A helical minibinder against head decoration protein D

The target was a protein annotated as bacteriophage lambda head decoration protein D, from Firmicutes bacterium ADurb.Bin193, or possibly one domain of it. The site in question consisted mostly of loops, with a little helix and strand.

Target sequence: MAAGTWTFTNTGRTSLIDGTFDIDGDTWKMALFLSTSNLGASSTTFAGVTNEHAAANGYSAGGIAITLTLAGTTTVTVDISSDPVWTASGGSIVARFAAIYEVAGNVLCYALLDDTPADVTATDGNTLTVAANASGVFTLA

The binder was a 63-residue helical miniprotein that began as: LTEKEAKELMKMVRKEGFPPKILAYMEEMAKRAIDNGASYDATRKDFLQNMEELKEALKKKAA

The predicted pose of the binder on its target:
């Protein structure tokens, strides 16, 4: 077990509360970022986050579409319905961070792919999967 | 991706009538593809997929 926890951006918290985000209705993607990215708690829009993984080696600009789901009653879990998988092709996919964001909007949260910290590498022909843990992305109780 | 190719892709995107916020997002994705030397074929495939997903999302919100 090496992945870090999902951390809200400051704007992500506000967007959850003020009605900007519709967790199970908005269009969500997960994108991968290099260790040199400015991604962090003060990030706002996706467009303002630097050093996304190049659109090469099986990675697409903007990352992979994901679906966020709501489950539970007393404790509501926000989870990813199908874990995103990148298949490296023609070279390696190497990244430090993942971010979940609303397309054309704000970053919800981010995590280290390896909380050592270290870069994670998927070599040519191999996959990089970002799996939600047992508690999903986050809970509200 | 070259600037000429990005203009061609954005012309395709603009035909769909997306809101300005979505157009700005797609322009940012084109800029990233240029900066990173992405191929035209891969970028076009990604843009077509993104446009279809965005159309569905906008249709859902309008309902």

Every structure and every change in binding described here was computed, and none was measured at the bench. Each mutant was built on the best design so far, the baseline, and compared with it.

With E28R in helix 2 and D46E in helix 3, the binder was expected to bind less tightly. Neither the starting design nor this mutant could be placed reliably on the target, so there were no contacts to explain the decline. The starting design remained the baseline.

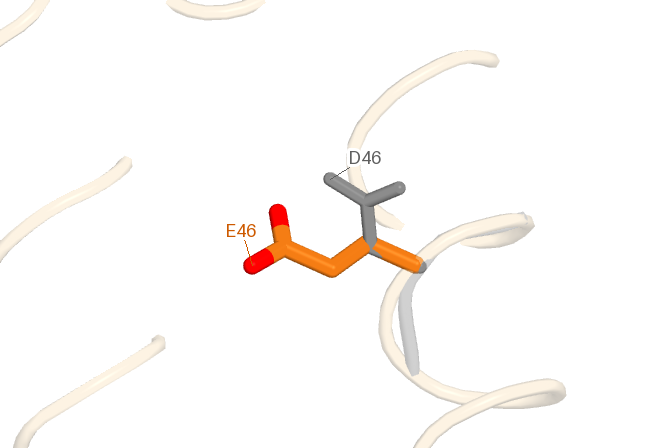
D46E, with the old binder laid onto the new pose and no target residue near enough to draw; close-ups show old side chains in gray, new ones in orange and target residues in blue. These views use one predicted model apiece and draw its polar contacts as dashes; the discussion ignores those that don't recur across predictions.

Swapping in K15A in helix 1 and L54A in helix 3 gave a far stronger predicted binder, now with a defined position on the target. Ala15 made no consistent contact, and Ala54 only grazed the target's Val103. Trimming the leucine may have let helix 3 approach, but neither mutation was tested alone. Both were carried forward.

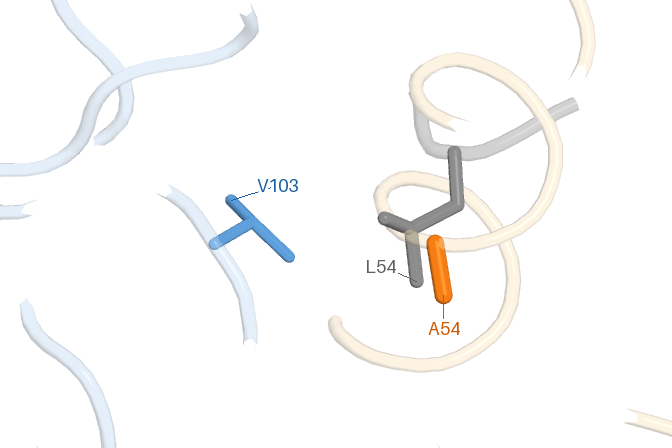
L54A beside the target's Val103.

For I22L and R32Y, both in helix 2, the prediction was much weaker binding, and the pair was dropped. Ile22 had only brushed the target's Ala104. Arg32 had hydrogen-bonded to the target backbone at Phe46, Ala47 and Val49, rested against Phe46 and Glu52, and formed a salt bridge with Glu52. The mutant had no reliable placement, plausibly because tyrosine lacks arginine's charge and multiple donors, though I22L may have contributed.

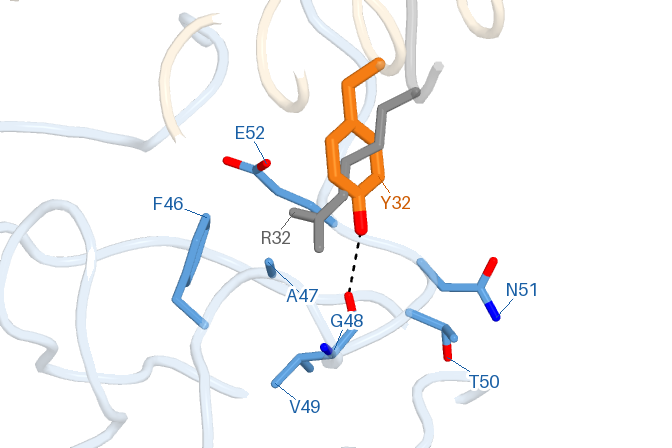
R32Y with the target's segment from Phe46 to Glu52.

The computed consequence of E28K was a large loss of binding, and it was rejected. Glu28 had lain against the target's Ala47 without a salt bridge, so its contacts did not explain why the lysine mutant no longer settled on the target. A positive charge one turn from the binder's Arg32 may have been unfavorable.

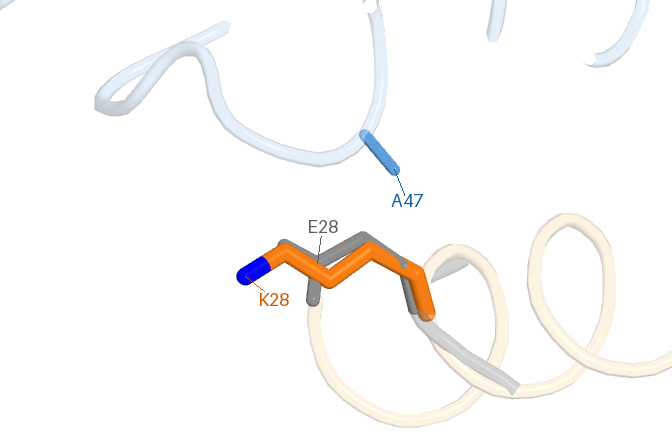
E28K beside the target's Ala47.

In silico, the affinity of E53V, in helix 3, fell far below that of the baseline, which stood. Glu53 had packed against the target's Lys29 and formed a salt bridge with it. Valine only skimmed the target's Thr27, Lys29, Ala65 and Val103, probably a poor exchange for a charge pair.

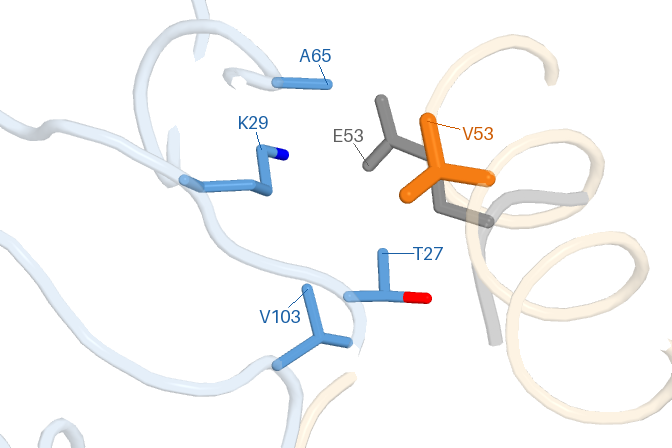
E53V with the target's Thr27, Lys29, Ala65 and Val103.

Binding after K21R and R32Y, in helix 2, was predicted to be greatly reduced, and neither was kept. Lys21 had scarcely reached the target's Ala104, whereas Arg32 had held its backbone and Glu52. Again no dependable complex emerged. The repeat cast suspicion on R32Y without isolating it.

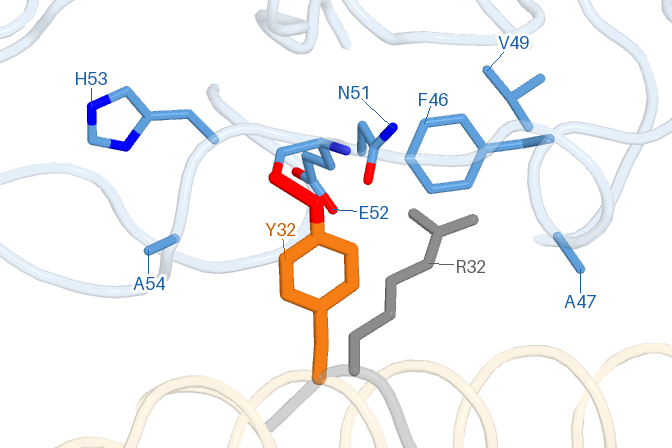
R32Y with the target's Phe46, Ala47, Val49 and Asn51 through Ala54.

With M29F in helix 2, the binder was expected to bind far more tightly. Methionine had packed against the target's Phe46 and Ala61, and phenylalanine kept both while reaching Gly62. A rigid, flat ring probably suited a surface formed by another aromatic and two small residues. The binder's Tyr25 and Ala57 also came to rest on the target's Val103, suggesting a closer fit for both helices. This mutant became the baseline.

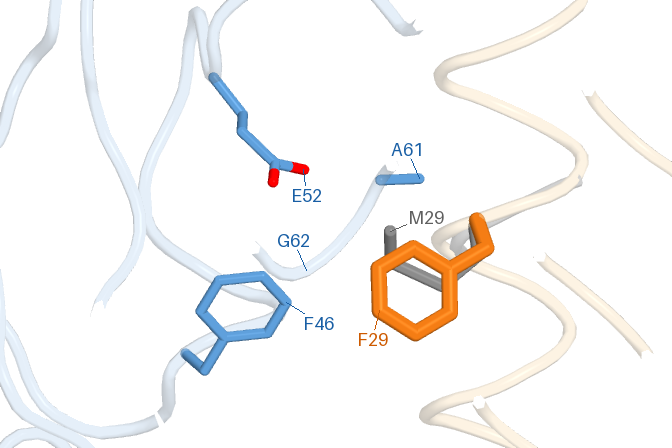
M29F with the target's Phe46, Glu52, Ala61 and Gly62.

Introducing N50Y and K61H into helix 3 left a much weaker binder in the prediction, so both were discarded. Asn50 had hydrogen-bonded to the target's Lys29 and Ala61 backbone, while tyrosine made only glancing contacts. Lys61 had bonded to the target's Thr20 backbone and formed salt bridges with Asp26 and Glu102; histidine packed and hydrogen-bonded with Glu102 alone. The binder shifted, and its Tyr25 left the target's Tyr101, Val103 and Ala104 for Ala47 and Glu52. Added bulk, lost charge or both could have been responsible.

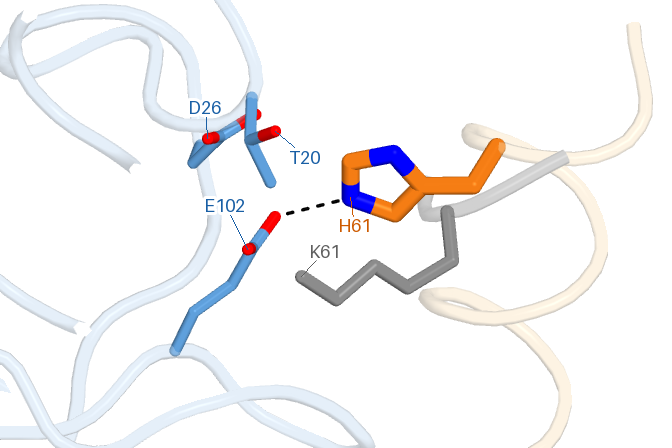
K61H, with the old binder laid onto the new pose, beside the target's Thr20, Asp26 and Glu102.

For K21N, the forecast was essentially unchanged binding, and Lys21 stayed. Asparagine turned a marginal contact with the target's Ala104 into a hydrogen bond to its backbone. Such a bond at the edge of an interface may gain little, since water offers much the same.

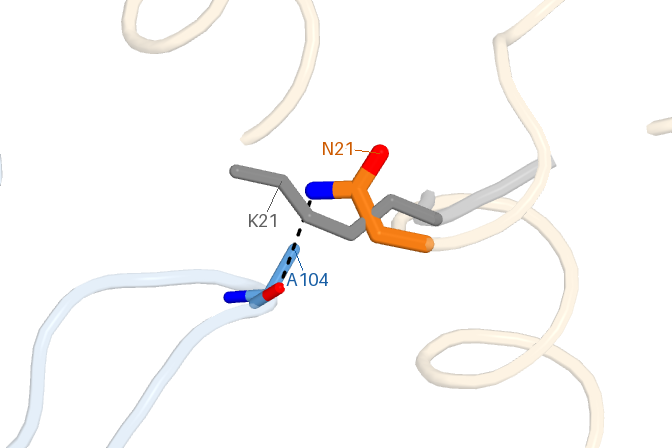
K21N beside the target's Ala104.

The modelled consequence of E28A was a gain in binding, and it joined the baseline. Alanine still sat against the target's Ala47, perhaps more comfortably than a carboxylate that needs solvation. Elsewhere, the binder's Ala42 and Lys61 gained packing with the target's Ala55 and Glu102, respectively, and its Lys60 bonded to the target's Gly25 backbone. Hydrogen bonds from the binder's Arg32 and Asp46 to the target's Ala47 and Ser60 were lost, so the benefit may have come from a broader resettling.

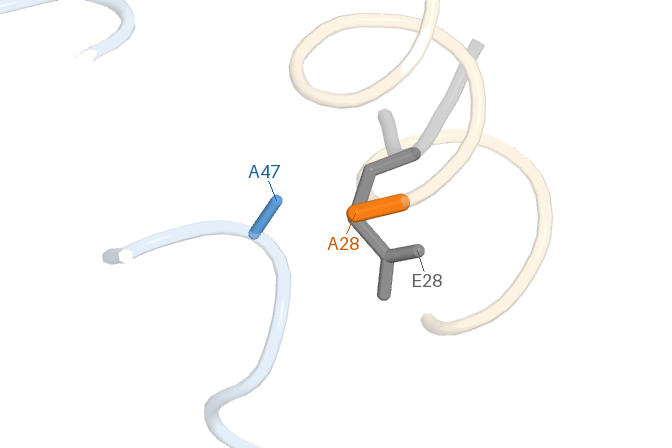
E28A beside the target's Ala47.

In silico, the affinity of I22V was on par with the baseline, which kept Ile22. Both side chains only grazed the target's Ala104, so the missing methyl group probably mattered little. The binder's Tyr25 gained a hydrogen bond to the target's Tyr101, while its Lys61 lost packing with the target's Glu102.

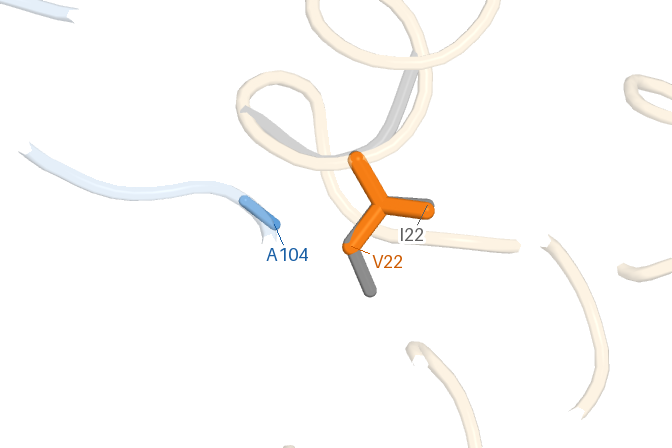
I22V beside the target's Ala104.

Binding after F29L was predicted to drop sharply, and Phe29 was retained. Leucine kept contact with the target's Ala61 but lost Phe46 and Gly62. The binder's Ala42, Ala57 and Lys60 also lost contacts, despite new hydrogen bonds from its Tyr25 and Asp46. Hydrophobicity alone seemed insufficient here, since methionine and phenylalanine had both reached the target's Phe46 and the shorter leucine had not.

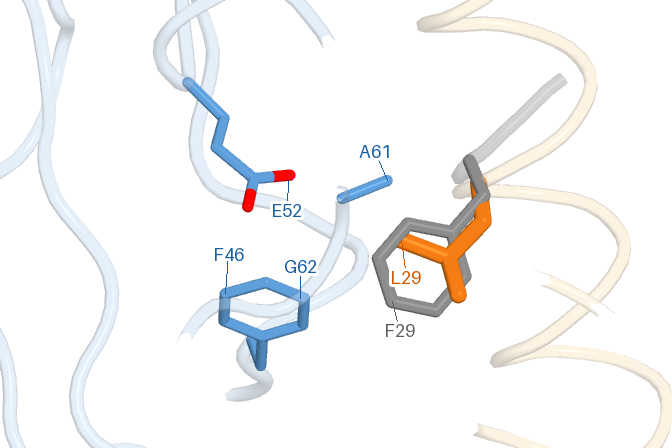
F29L with the target's Phe46, Glu52, Ala61 and Gly62.

With A28N, the binder was expected to bind less tightly, so Ala28 stayed. Asparagine kept the packing against the target's Ala47 and added a bond to its backbone. The binder's Arg32 and Asp46 regained their earlier hydrogen bonds, although its Lys61 lost packing with the target's Glu102. These contacts did not readily explain the decline, but a preference for a small, nonpolar residue fitted everything tried at this position.

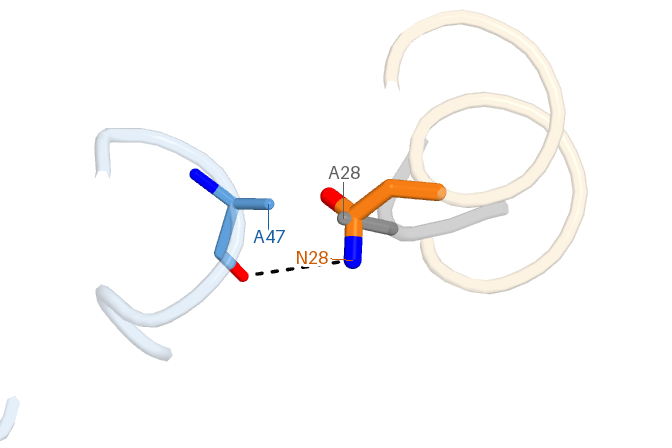
A28N beside the target's Ala47.

Swapping in K60E, near the end of helix 3, gave about an equally good predicted binder and was not adopted. Lysine's hydrogen bond to the target's Gly25 backbone disappeared, and glutamate found no lasting partner. That bond was apparently dispensable.

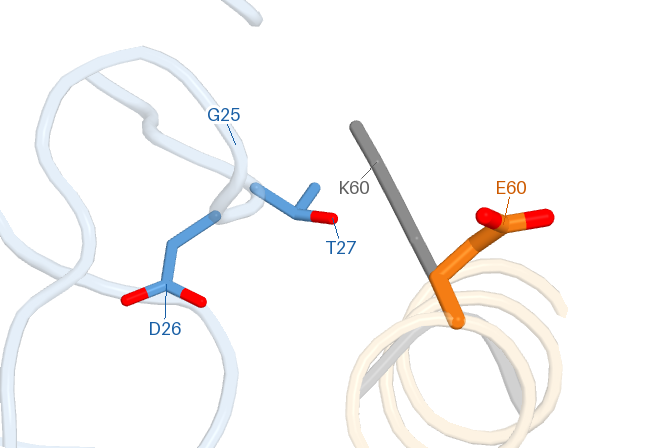
K60E with the target's Gly25, Asp26 and Thr27.

For A38S, in the loop between helices 2 and 3, the prediction was little change in binding, and the baseline stood. Alanine had hardly touched the target's Ala55, whereas serine packed against it and bonded to its backbone. The binder's Asn36 also bonded to the target's Glu52 backbone. The cost of shedding water may have offset these additions.

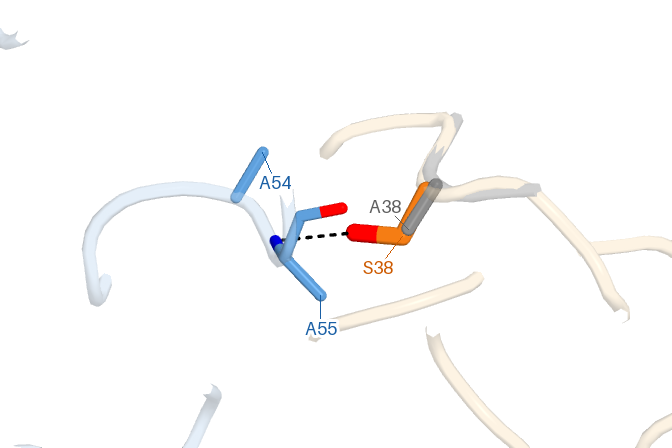
A38S with the target's Ala54 and Ala55.

The computed consequence of Y25L with R32I, both in helix 2, was a large loss of binding, and the pair was rejected. Tyr25 had nestled among the target's Phe46, Tyr101, Val103 and Ala104, while Arg32 had engaged the target's Glu52 and nearby backbone. With aliphatic residues replacing both ring and charge, the mutant found no convincing position, and the two effects could not be separated.

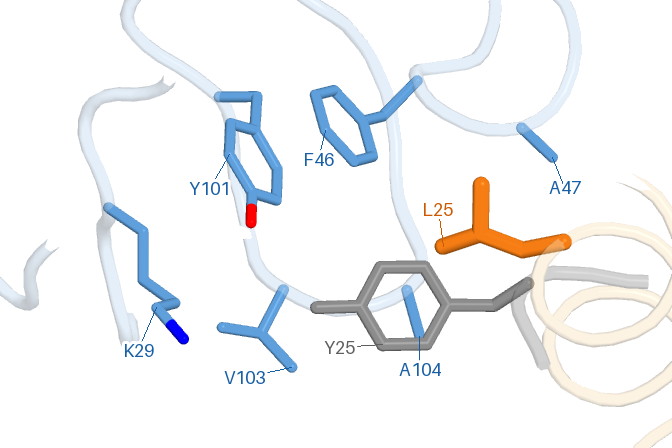
Y25L, with the mutant laid onto the earlier design's pose, among the target's Lys29, Phe46, Ala47, Tyr101, Val103 and Ala104.

In silico, the affinity of Y25A declined steeply from the baseline, and Tyr25 was kept. This mutation alone was enough to leave the complex undefined. A methyl group presumably could not span the hydrophobic patch that the ring had covered between the target's Phe46 and Val103.

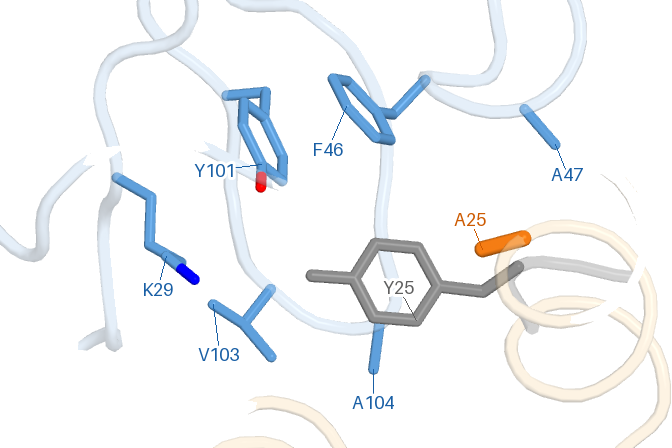
Y25A among the target's Lys29, Phe46, Ala47, Tyr101, Val103 and Ala104.

The best design overall carried K15A, E28A, M29F and L54A. It had a confidently modelled interface and was predicted to bind far better than the starting design.

Final sequence: LTEKEAKELMKMVRAEGFPPKILAYMEAFAKRAIDNGASYDATRKDFLQNMEEAKEALKKKAA

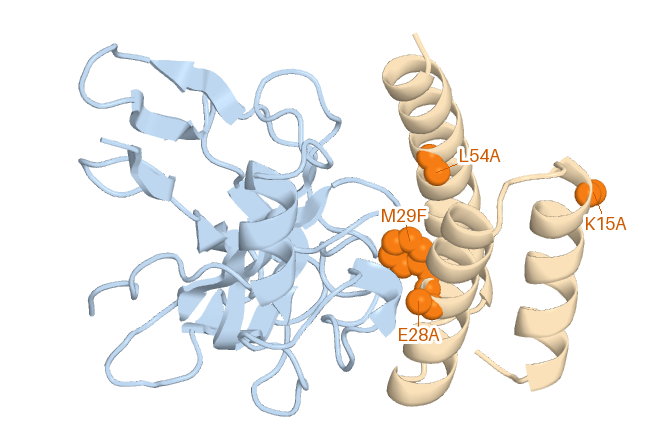
The final complex, with the target in pale blue, the binder in pale orange and the side chains that differ from the start as orange spheres.

The predictions favored an interface built from helices 2 and 3, with aromatic rings at binder positions 25 and 29. Both met the target's Phe46, the tyrosine extending to its Tyr101, Val103 and Ala104, and the phenylalanine to its Ala61 and Gly62. Around them they favored complementary charges, pairing the binder's Arg32 with the target's Glu52, its Glu53 with the target's Lys29, and its Lys61 with the target's Asp26 and Glu102. The binder's short polar Asp46 and Asn50 both held the target's Ala61 backbone. Of these charged and polar residues, only Glu53 was tested alone.

Alanine was preferred at binder position 28, and at positions 15 and 54 as a pair. The predictions argued against shrinking either aromatic, placing a positive charge at binder position 28, or giving up the salt bridges. Binder positions 21, 22, 38 and 60 tolerated the single mutations tried, and extra hydrogen bonds at the rim brought no clear predicted gain.